# Nanobody substitutions against an IrrE N-terminal-like domain-containing protein

The target was an IrrE N-terminal-like domain-containing protein from Bacteroidales.

Target sequence, possibly a single domain: MKIKWFESFPENPTNPARTDMQNGVIEINRQAYNLLPSHTKQFVIHHEMGHFVLKTLDECKADDYALSQMALKTKYSLRNHIDSVYLLARDDVKRKYHALMSVLTVMANLGDKEAIKLLQNR

Starting nanobody, numbered sequentially: QVQLQESGGGLVQAGGSLRLSCAASGYTSDILIMGWYRQAPGKEREFVAAINDGGSTKYADSVKGRFTISRDNAKNTVYLQMNSLKPEDTAVYYCAAVVFDPVVRWYWGQGTQVTVSS

Predicted complex (target, then binder):
């Protein structure tokens, strides 16, 4: 898998990245990508990798792949994941709810006390 | 469905070592995180260690530096190397796998007993 940088995506200038699944290339829109918070930059790369690894166009599955890659890192948090997905998903309510349930379940099983409390109060 | 089978448990003296194995079978292509949990008599099941398909790991504080989780993706097998064992490590150890399809699901093994004598 290879990362290729473009100054922008003329047809889709607000999209920070995309996956060329046939050639195994993650293409980065520098102008949009550089505006993202650091943890969201990392999320975007793993999200696009998810499309390639899982051979899927499903945004929820790609989000879950990114979660699986980042969840075990010491600095990754419930908040970081929610912030990243909510920023990128904008008004896609189903994608946001899916991401919330995924991160709560994973983090609770990894011992995150905030996640355990939030699942108990549902 | 995913099925998990633990092995490698047993009786060991304090200070000793054991290596647990967990082989995953069935529909394994969607397993992204595997891990180990344990339950001592009269206590709740607790997290021990986890590993993702890229090799990133996380450990409970009580086992850091003594336990090492590793994974052989070709065999769909996860290992837990347990060194410097203490009597308080005595528990049934459960393998777990996290599958994202279409929702997050957890699969559990039947468990393997680890007993650490003084």
């Amino acid at each position: 898998m290879k990362i290729k940088w473009f100054e922008s995506f003329p047809e889709n200038p607000t999209n920070p990245a995309r996956t060329d699944m046939q050639n195994g290339v993650i293409e980065i829109n520098r102008q949009a990508y550089n505006l993202l918070p650091s943890h969201t930059k990392q999320f975007v790369i793993h999200h696009e990798m998810g499309h390639f690894v899982l051979k899927t166009l499903d945004e929820c599955k790609a989000d879950d792949y990114a979660l699986s890659q980042m969840a075990l890192k010491t600095k990754y948090s419930l908040r970081n994941h929610i912030d990243s997905v909510y920023l990128l998903a904008r008004d896609d309510v189903k994608r946001k709810y899916h991401a919330l349930m995924s991160v709560l379940t994973v983090m609770a099983n990894l011992g995150d006390k905030e996640a355990i409390k939030l699942l108990q109060n549902r | 469905q995913v099925q998990l089978q633990e092995s490698g448990g047993g009786l060991v003296q304090a200070g000793g070592s054991l290596r647990l194995s967990c082989a995953a079978s069935g529909y394994t292509s969607d397993i992204l995180i595997m891990g180990w949990y344990r339950q001592a008599p009269g206590k709740e099941r607790e997290f021990v260690a986890a590993i993702n398909d890229g090799g990133s790991t996380k450990y409970a504080d009580s086992v850091k530096g003594r336990f090492t989780i590793s994974r052989d993706n070709a065999k769909n097998t996860v290992y837990l190397q347990m060194n410097s064992l203490k009597p308080e490590d005595t528990a049934v150890y459960y393998c777990a796998a996290v599958v994202f399809d279409p929702v997050v699901r957890w699969y559990w093994g039947q468990g393997t007993q680890v007993t650490v004598s003084s």

All structures and binding outcomes were computational predictions, and none was measured.

## Trial 1: G to Y at position 54

G to Y at CDR2 position 54 was predicted to bind more weakly than the starting design, the initial parent. Glycine had only grazed target Q69, whereas tyrosine packed against it. However, binder F100 lost contact with target S68, and binder D101 lost its salt bridge to target K61. The ring may have been accommodated at CDR3's expense.

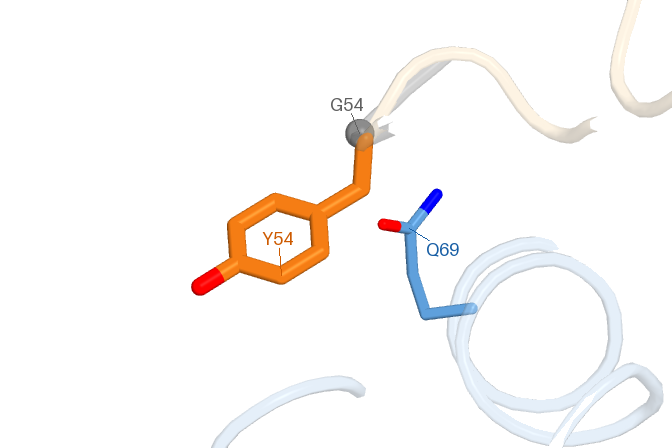
G to Y at position 54 beside target Q69, with the old side chain gray, the new one orange and target residues blue. Only one of the repeated predictions is pictured each time, with dashes for its possible hydrogen bonds; the text goes by what most predictions agree on, which may be fewer bonds.

## Trial 2: D to S at position 53 and K to W at position 58

Computed binding fell sharply with D to S at position 53 and K to W at position 58, both in CDR2. In the parent, D53 hydrogen-bonded to target Q69 and K58 lay against target L72. The variant could not be placed reliably. Serine's shorter reach or tryptophan's bulk could have been responsible.

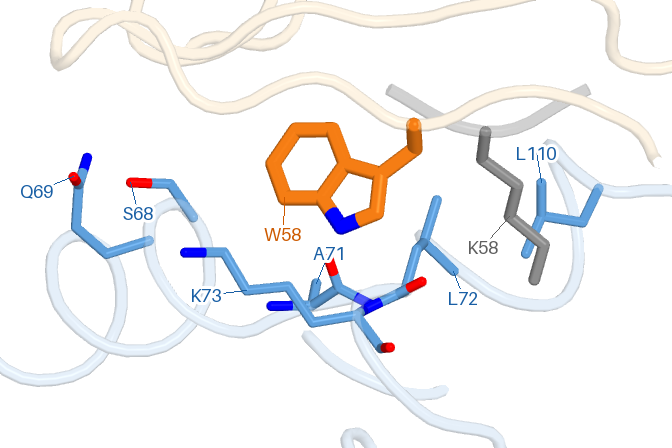
K to W at position 58, with target residues including Q69, L72 and L110.

## Trial 3: L to T at position 32 and N to T at position 52

L to T at CDR1 position 32, paired with N to T at CDR2 position 52, greatly underperformed in silico. L32 had packed against target Y65 and S68, while N52 hydrogen-bonded to the backbone of target S68 and Q69 and contacted L72. No dependable binding mode emerged. Threonine may have lacked leucine's nonpolar reach, asparagine's hydrogen-bonding geometry, or both.

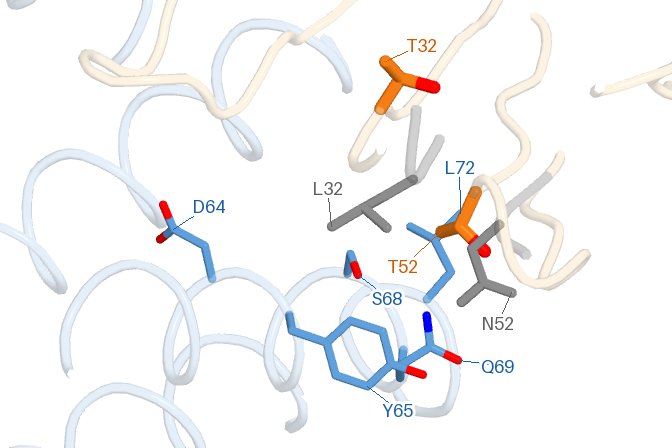
L to T at position 32 and N to T at position 52, near target Y65, S68, Q69 and L72.

## Trial 4: G to H at position 54 and D to E at position 101

With G to H at position 54 and D to E at CDR3 position 101, computed binding went down. Histidine packed against target Q69 and hydrogen-bonded to it, and glutamate preserved the salt bridge to target K61. These contacts did not explain the decline, although both rings tried at position 54 appeared in poorer designs.

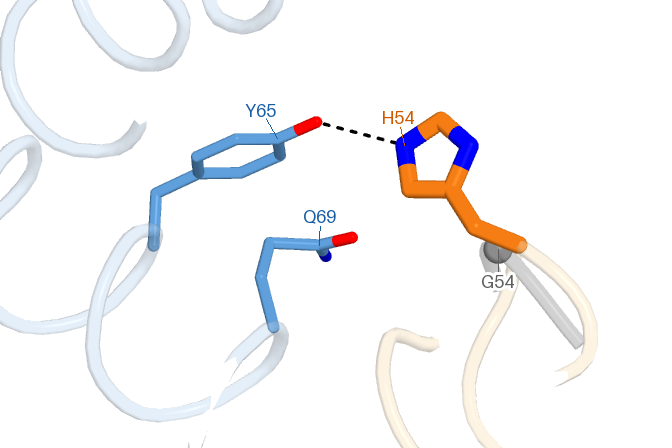
G to H at position 54 beside target Y65 and Q69.

## Trial 5: T to N at position 57 and K to V at position 58

The CDR2 combination of T to N at position 57 and K to V at position 58 was predicted to bind much more weakly. T57 had only brushed target L72, while K58 packed against it; the variant's placement was uncertain. Lysine's long, flexible hydrocarbon stem may suit this leucine, but neither replacement of K58 was tested alone.

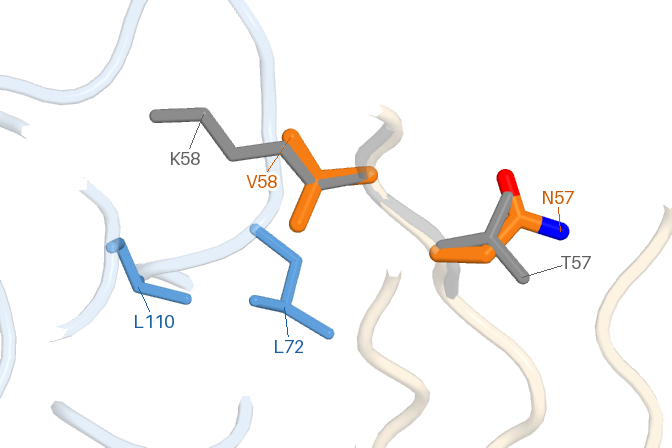
T to N at position 57 and K to V at position 58, overlaid on the parent's pose near target L72 and L110.

## Trial 6: I to R at position 33

I to R at CDR1 position 33 lowered computed binding drastically. Isoleucine had rested against target S68, and the arginine variant had no well-defined docking position. A long, charged side chain probably fitted poorly where a compact, nonpolar one had met the helix.

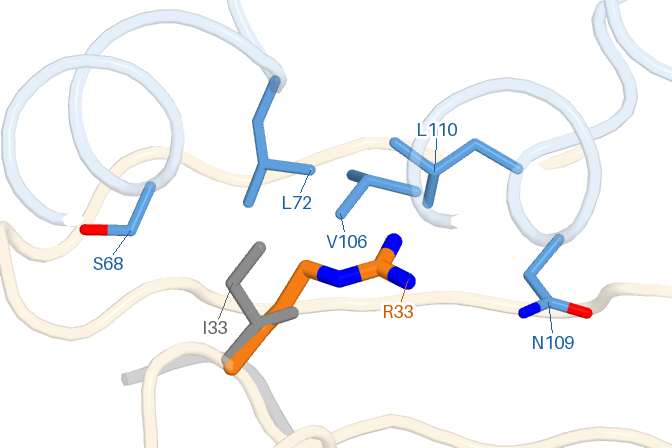
I to R at position 33, overlaid on the parent's pose near target S68, L72 and V106.

## Trial 7: W to S at position 106

W to S at CDR3 position 106 underperformed in silico. Tryptophan had packed against target N109, and with serine the complex could not be modelled with confidence. Losing the broad aromatic surface likely left this part of the target helix uncovered.

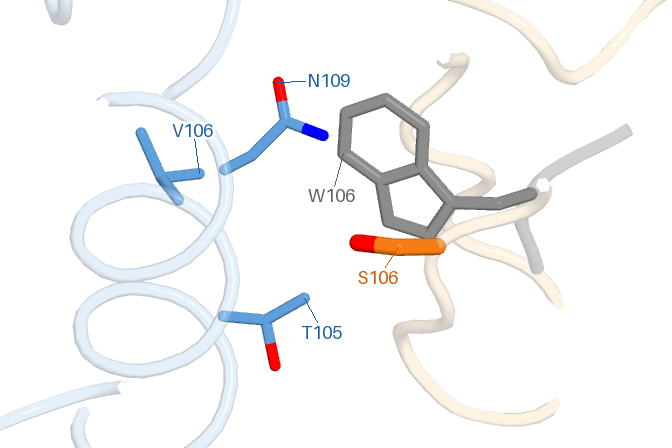
W to S at position 106 near target T105, V106 and N109.

## Trial 8: D to T at position 53 and V to P at position 103

D to T at position 53, together with V to P at CDR3 position 103, was predicted to bind more tightly, and both were carried forward. Threonine kept the hydrogen bond to target Q69 without aspartate's charge. Neither valine nor proline made steady target contact, but neighboring residues did change: binder F100 gained packing against target L67 and binder P102 against target H98, while binder V104 left target T105. Proline may have favored a useful loop shape, although the substitutions' contributions were not separated.

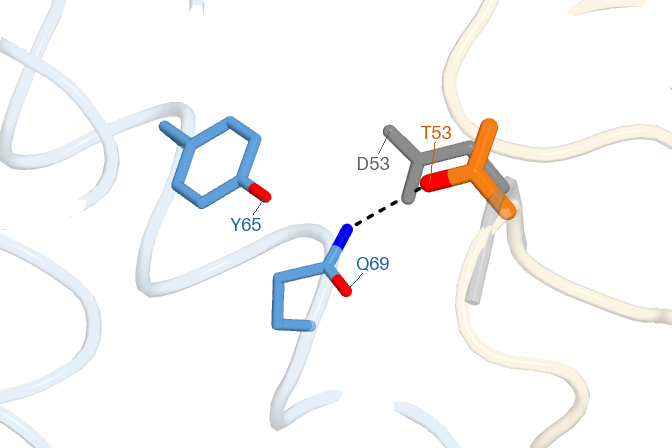
D to T at position 53 beside target Y65 and Q69.

## Trial 9: D to N at position 30

Computed binding rose with D to N at CDR1 position 30, and this variant became the parent. Aspartate had no persistent target contact, and asparagine only skimmed target L54. So marginal a contact hardly explained the gain, though a neutral amide may be easier to accommodate near leucine than a negative charge.

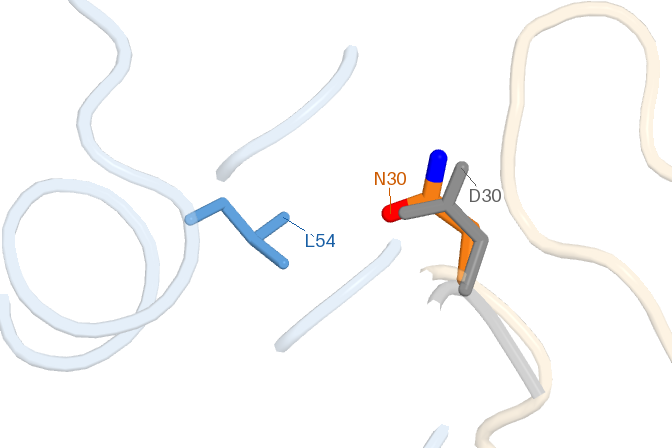
D to N at position 30 near target L54.

## Trial 10: F to Y at position 100

F to Y at CDR3 position 100 was predicted to weaken binding greatly. Phenylalanine had packed against target D64, L67, S68 and V106, whereas tyrosine contacted K61 and D64. Binder D101 lost its salt bridge to target K61, binder P102 also left K61, and binder L32 moved from target Y65 to D64. The added hydroxyl probably did not suit this partly nonpolar site, displacing the ring and its neighbors.

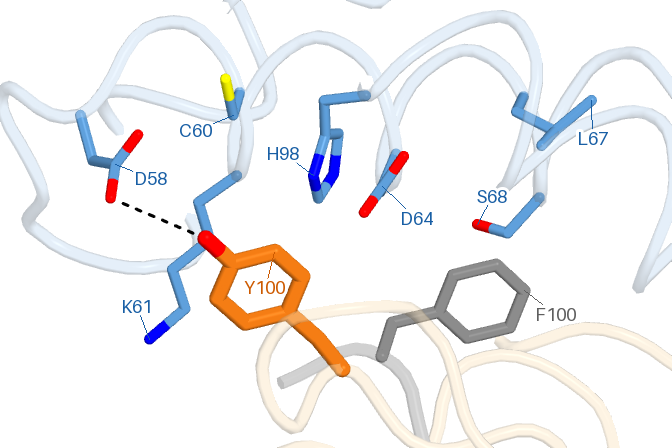
F to Y at position 100 among target residues including K61, D64, L67 and S68.

## Trial 11: N to D at position 52 and S to V at position 56

In CDR2, N to D at position 52 with S to V at position 56 underperformed severely in silico. N52 had hydrogen-bonded to the backbone of target S68 and Q69, while S56 lightly touched target Q69, L72 and K73. The variant yielded no trustworthy arrangement. Aspartate cannot donate hydrogen bonds to backbone carbonyls as asparagine can, but crowding by valine could also have contributed.

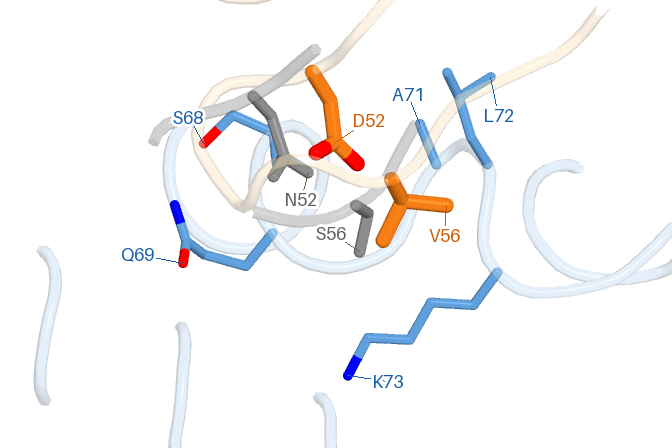
N to D at position 52 and S to V at position 56, near target S68, Q69, L72 and K73.

## Trial 12: T to N at position 53

T to N at position 53 sent computed binding down steeply. Both side chains hydrogen-bonded to target Q69, so the contacts left the loss unexplained. That bond alone was apparently insufficient to make a residue suitable here.

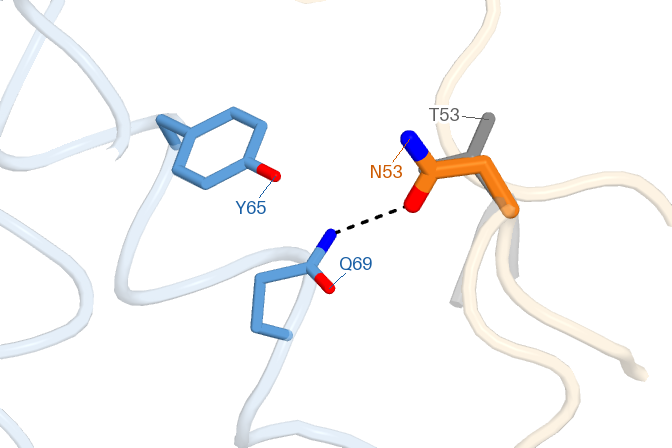
T to N at position 53 beside target Y65 and Q69.

## Trial 13: I to L at position 51

I to L at CDR2 position 51 left computed binding essentially unchanged, and the parent was retained. Both isomers made only glancing contact with target L72, consistent with a conservative exchange at a peripheral site. The backbone of binder G54 gained a hydrogen bond to target Q69 without evident benefit.

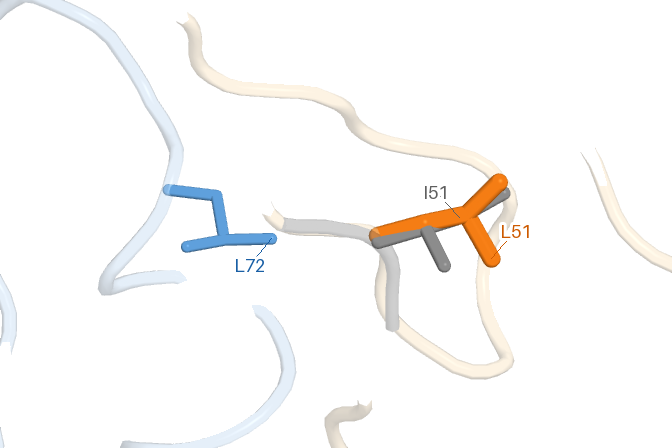
I to L at position 51 near target L72.

## Trial 14: T to K at position 53

T to K at position 53 was predicted to bind far more weakly. Threonine had hydrogen-bonded to target Q69, but the lysine variant could not be docked convincingly. Its length or positive charge may have been unsuitable, although the asparagine result showed that a short, neutral residue could also fare poorly.

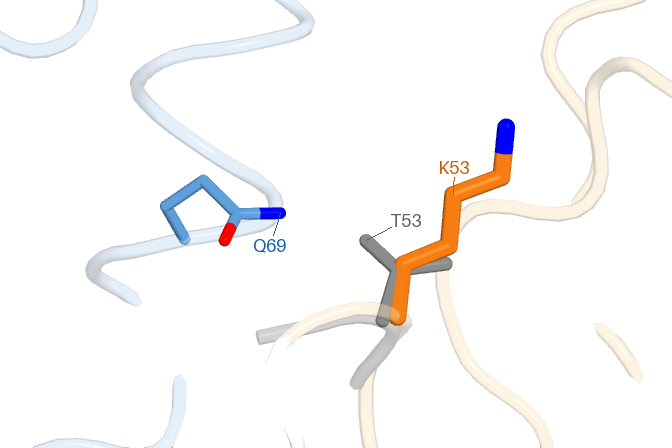
T to K at position 53, overlaid on the parent's pose beside target Q69.

## Trial 15: I to V at position 33 and A to G at position 50

Computed binding dropped heavily with I to V at position 33 and A to G at CDR2 position 50. I33 had packed against target S68 and A50 against target L72; the variant's orientation was unresolved. Each substitution removed one carbon, and either or both may have loosened a close nonpolar fit.

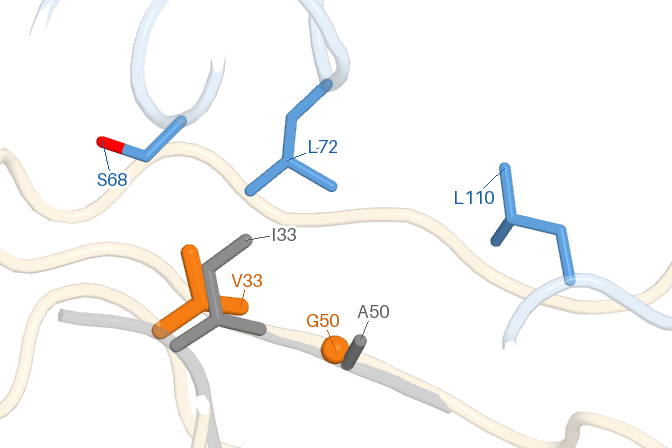
I to V at position 33 and A to G at position 50, overlaid on the parent's pose near target S68, L72 and L110.

## Trial 16: S to I at position 56

S to I at position 56 underperformed by a wide margin in silico. Isoleucine packed against target L72 and K73, which serine had only grazed, but binder N52 lost its packing against L72. Elsewhere, binder E44 formed a salt bridge with target K113, binder V98 met target N109, and binder V104 regained target T105. The branched side chain may have pushed the nanobody into a less favorable position despite these new contacts.

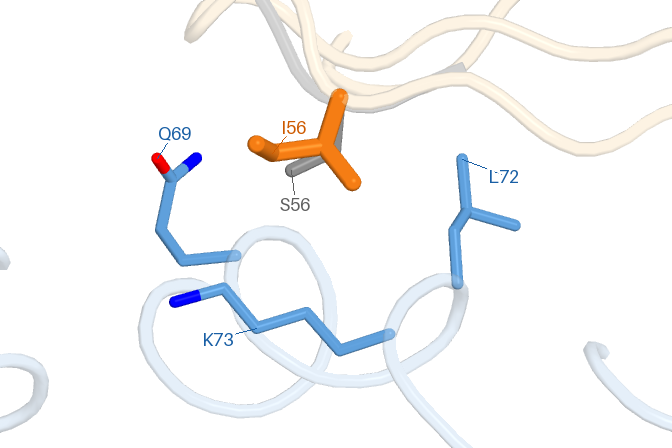
S to I at position 56 near target Q69, L72 and K73.

## Trial 17: V to G at position 98

V to G at CDR3 position 98 outperformed the parent in silico and was kept. Neither residue contacted the target consistently, and binder F100 lost its packing against target L67. The contacts did not account for the improvement; glycine's backbone freedom may have helped the loop settle.

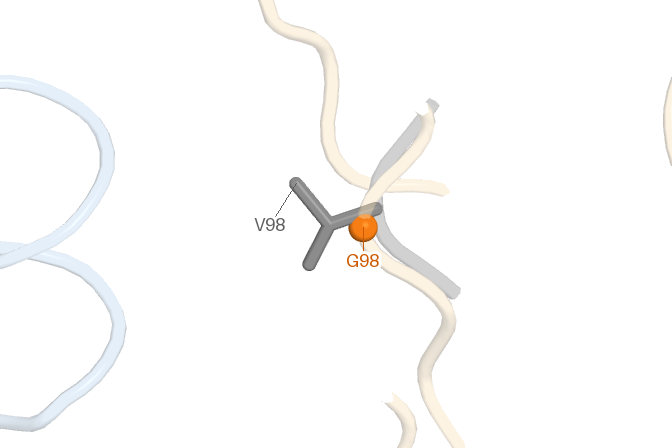
V to G at position 98, with no target residue close enough to be drawn.

## Final design

The best design came from trial 17 and was predicted to bind far more tightly than the starting nanobody, with a confidently modelled interface. It carried D to N at position 30, D to T at position 53, V to G at position 98 and V to P at position 103.

Final sequence: QVQLQESGGGLVQAGGSLRLSCAASGYTSNILIMGWYRQAPGKEREFVAAINTGGSTKYADSVKGRFTISRDNAKNTVYLQMNSLKPEDTAVYYCAAGVFDPPVRWYWGQGTQVTVSS

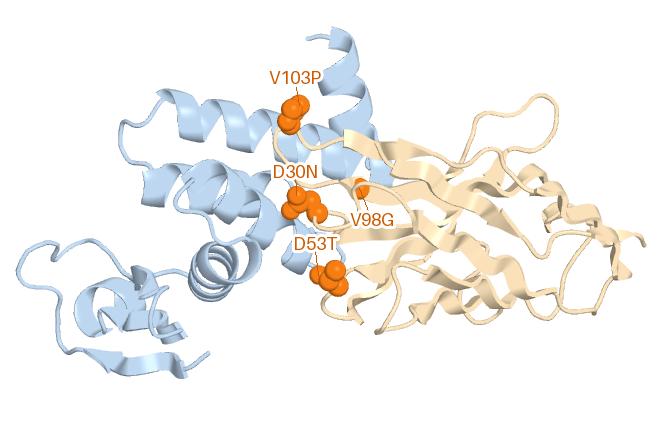
The final complex, with the target pale blue, the binder pale orange and side chains that differ from the start as orange spheres.

## What the predictions favor against this target

The predictions favored close nonpolar packing along the target helix bearing D64, Y65 and S68. Binder F100 met target D64, S68 and V106 and did not tolerate an added hydroxyl. Binder L32 and I33 covered target Y65 and S68, while binder A50 and K58 lay against the adjoining target L72.

Polar recognition centered on CDR2. The amide of binder N52 engaged the backbone of target S68 and Q69, and binder T53 and the G54 backbone hydrogen-bonded to Q69. The preferred residues were threonine at position 53, glycine at 54 and small, polar serine at 56.

Toward target H98 to L110, proline, valine and a large aromatic supplied the CDR3 packing: binder P102 against target K61 and H98, V104 against D64 and S102, and W106 against V106 and N109. Framework Y37 hydrogen-bonded to the backbone of target N109, and framework F47 packed against target L110, though neither was varied.

The predictions argued against arginine at binder position 33, asparagine or lysine at 53, tyrosine at 54 or 100, isoleucine at 56 and serine at 106. Evidence for keeping binder L32, A50, N52 and K58 came only from paired substitutions. Extra contacts did not reliably help, and the favored design instead kept its main packing residues while placing neutral side chains at positions 30 and 53 and glycine and proline in CDR3.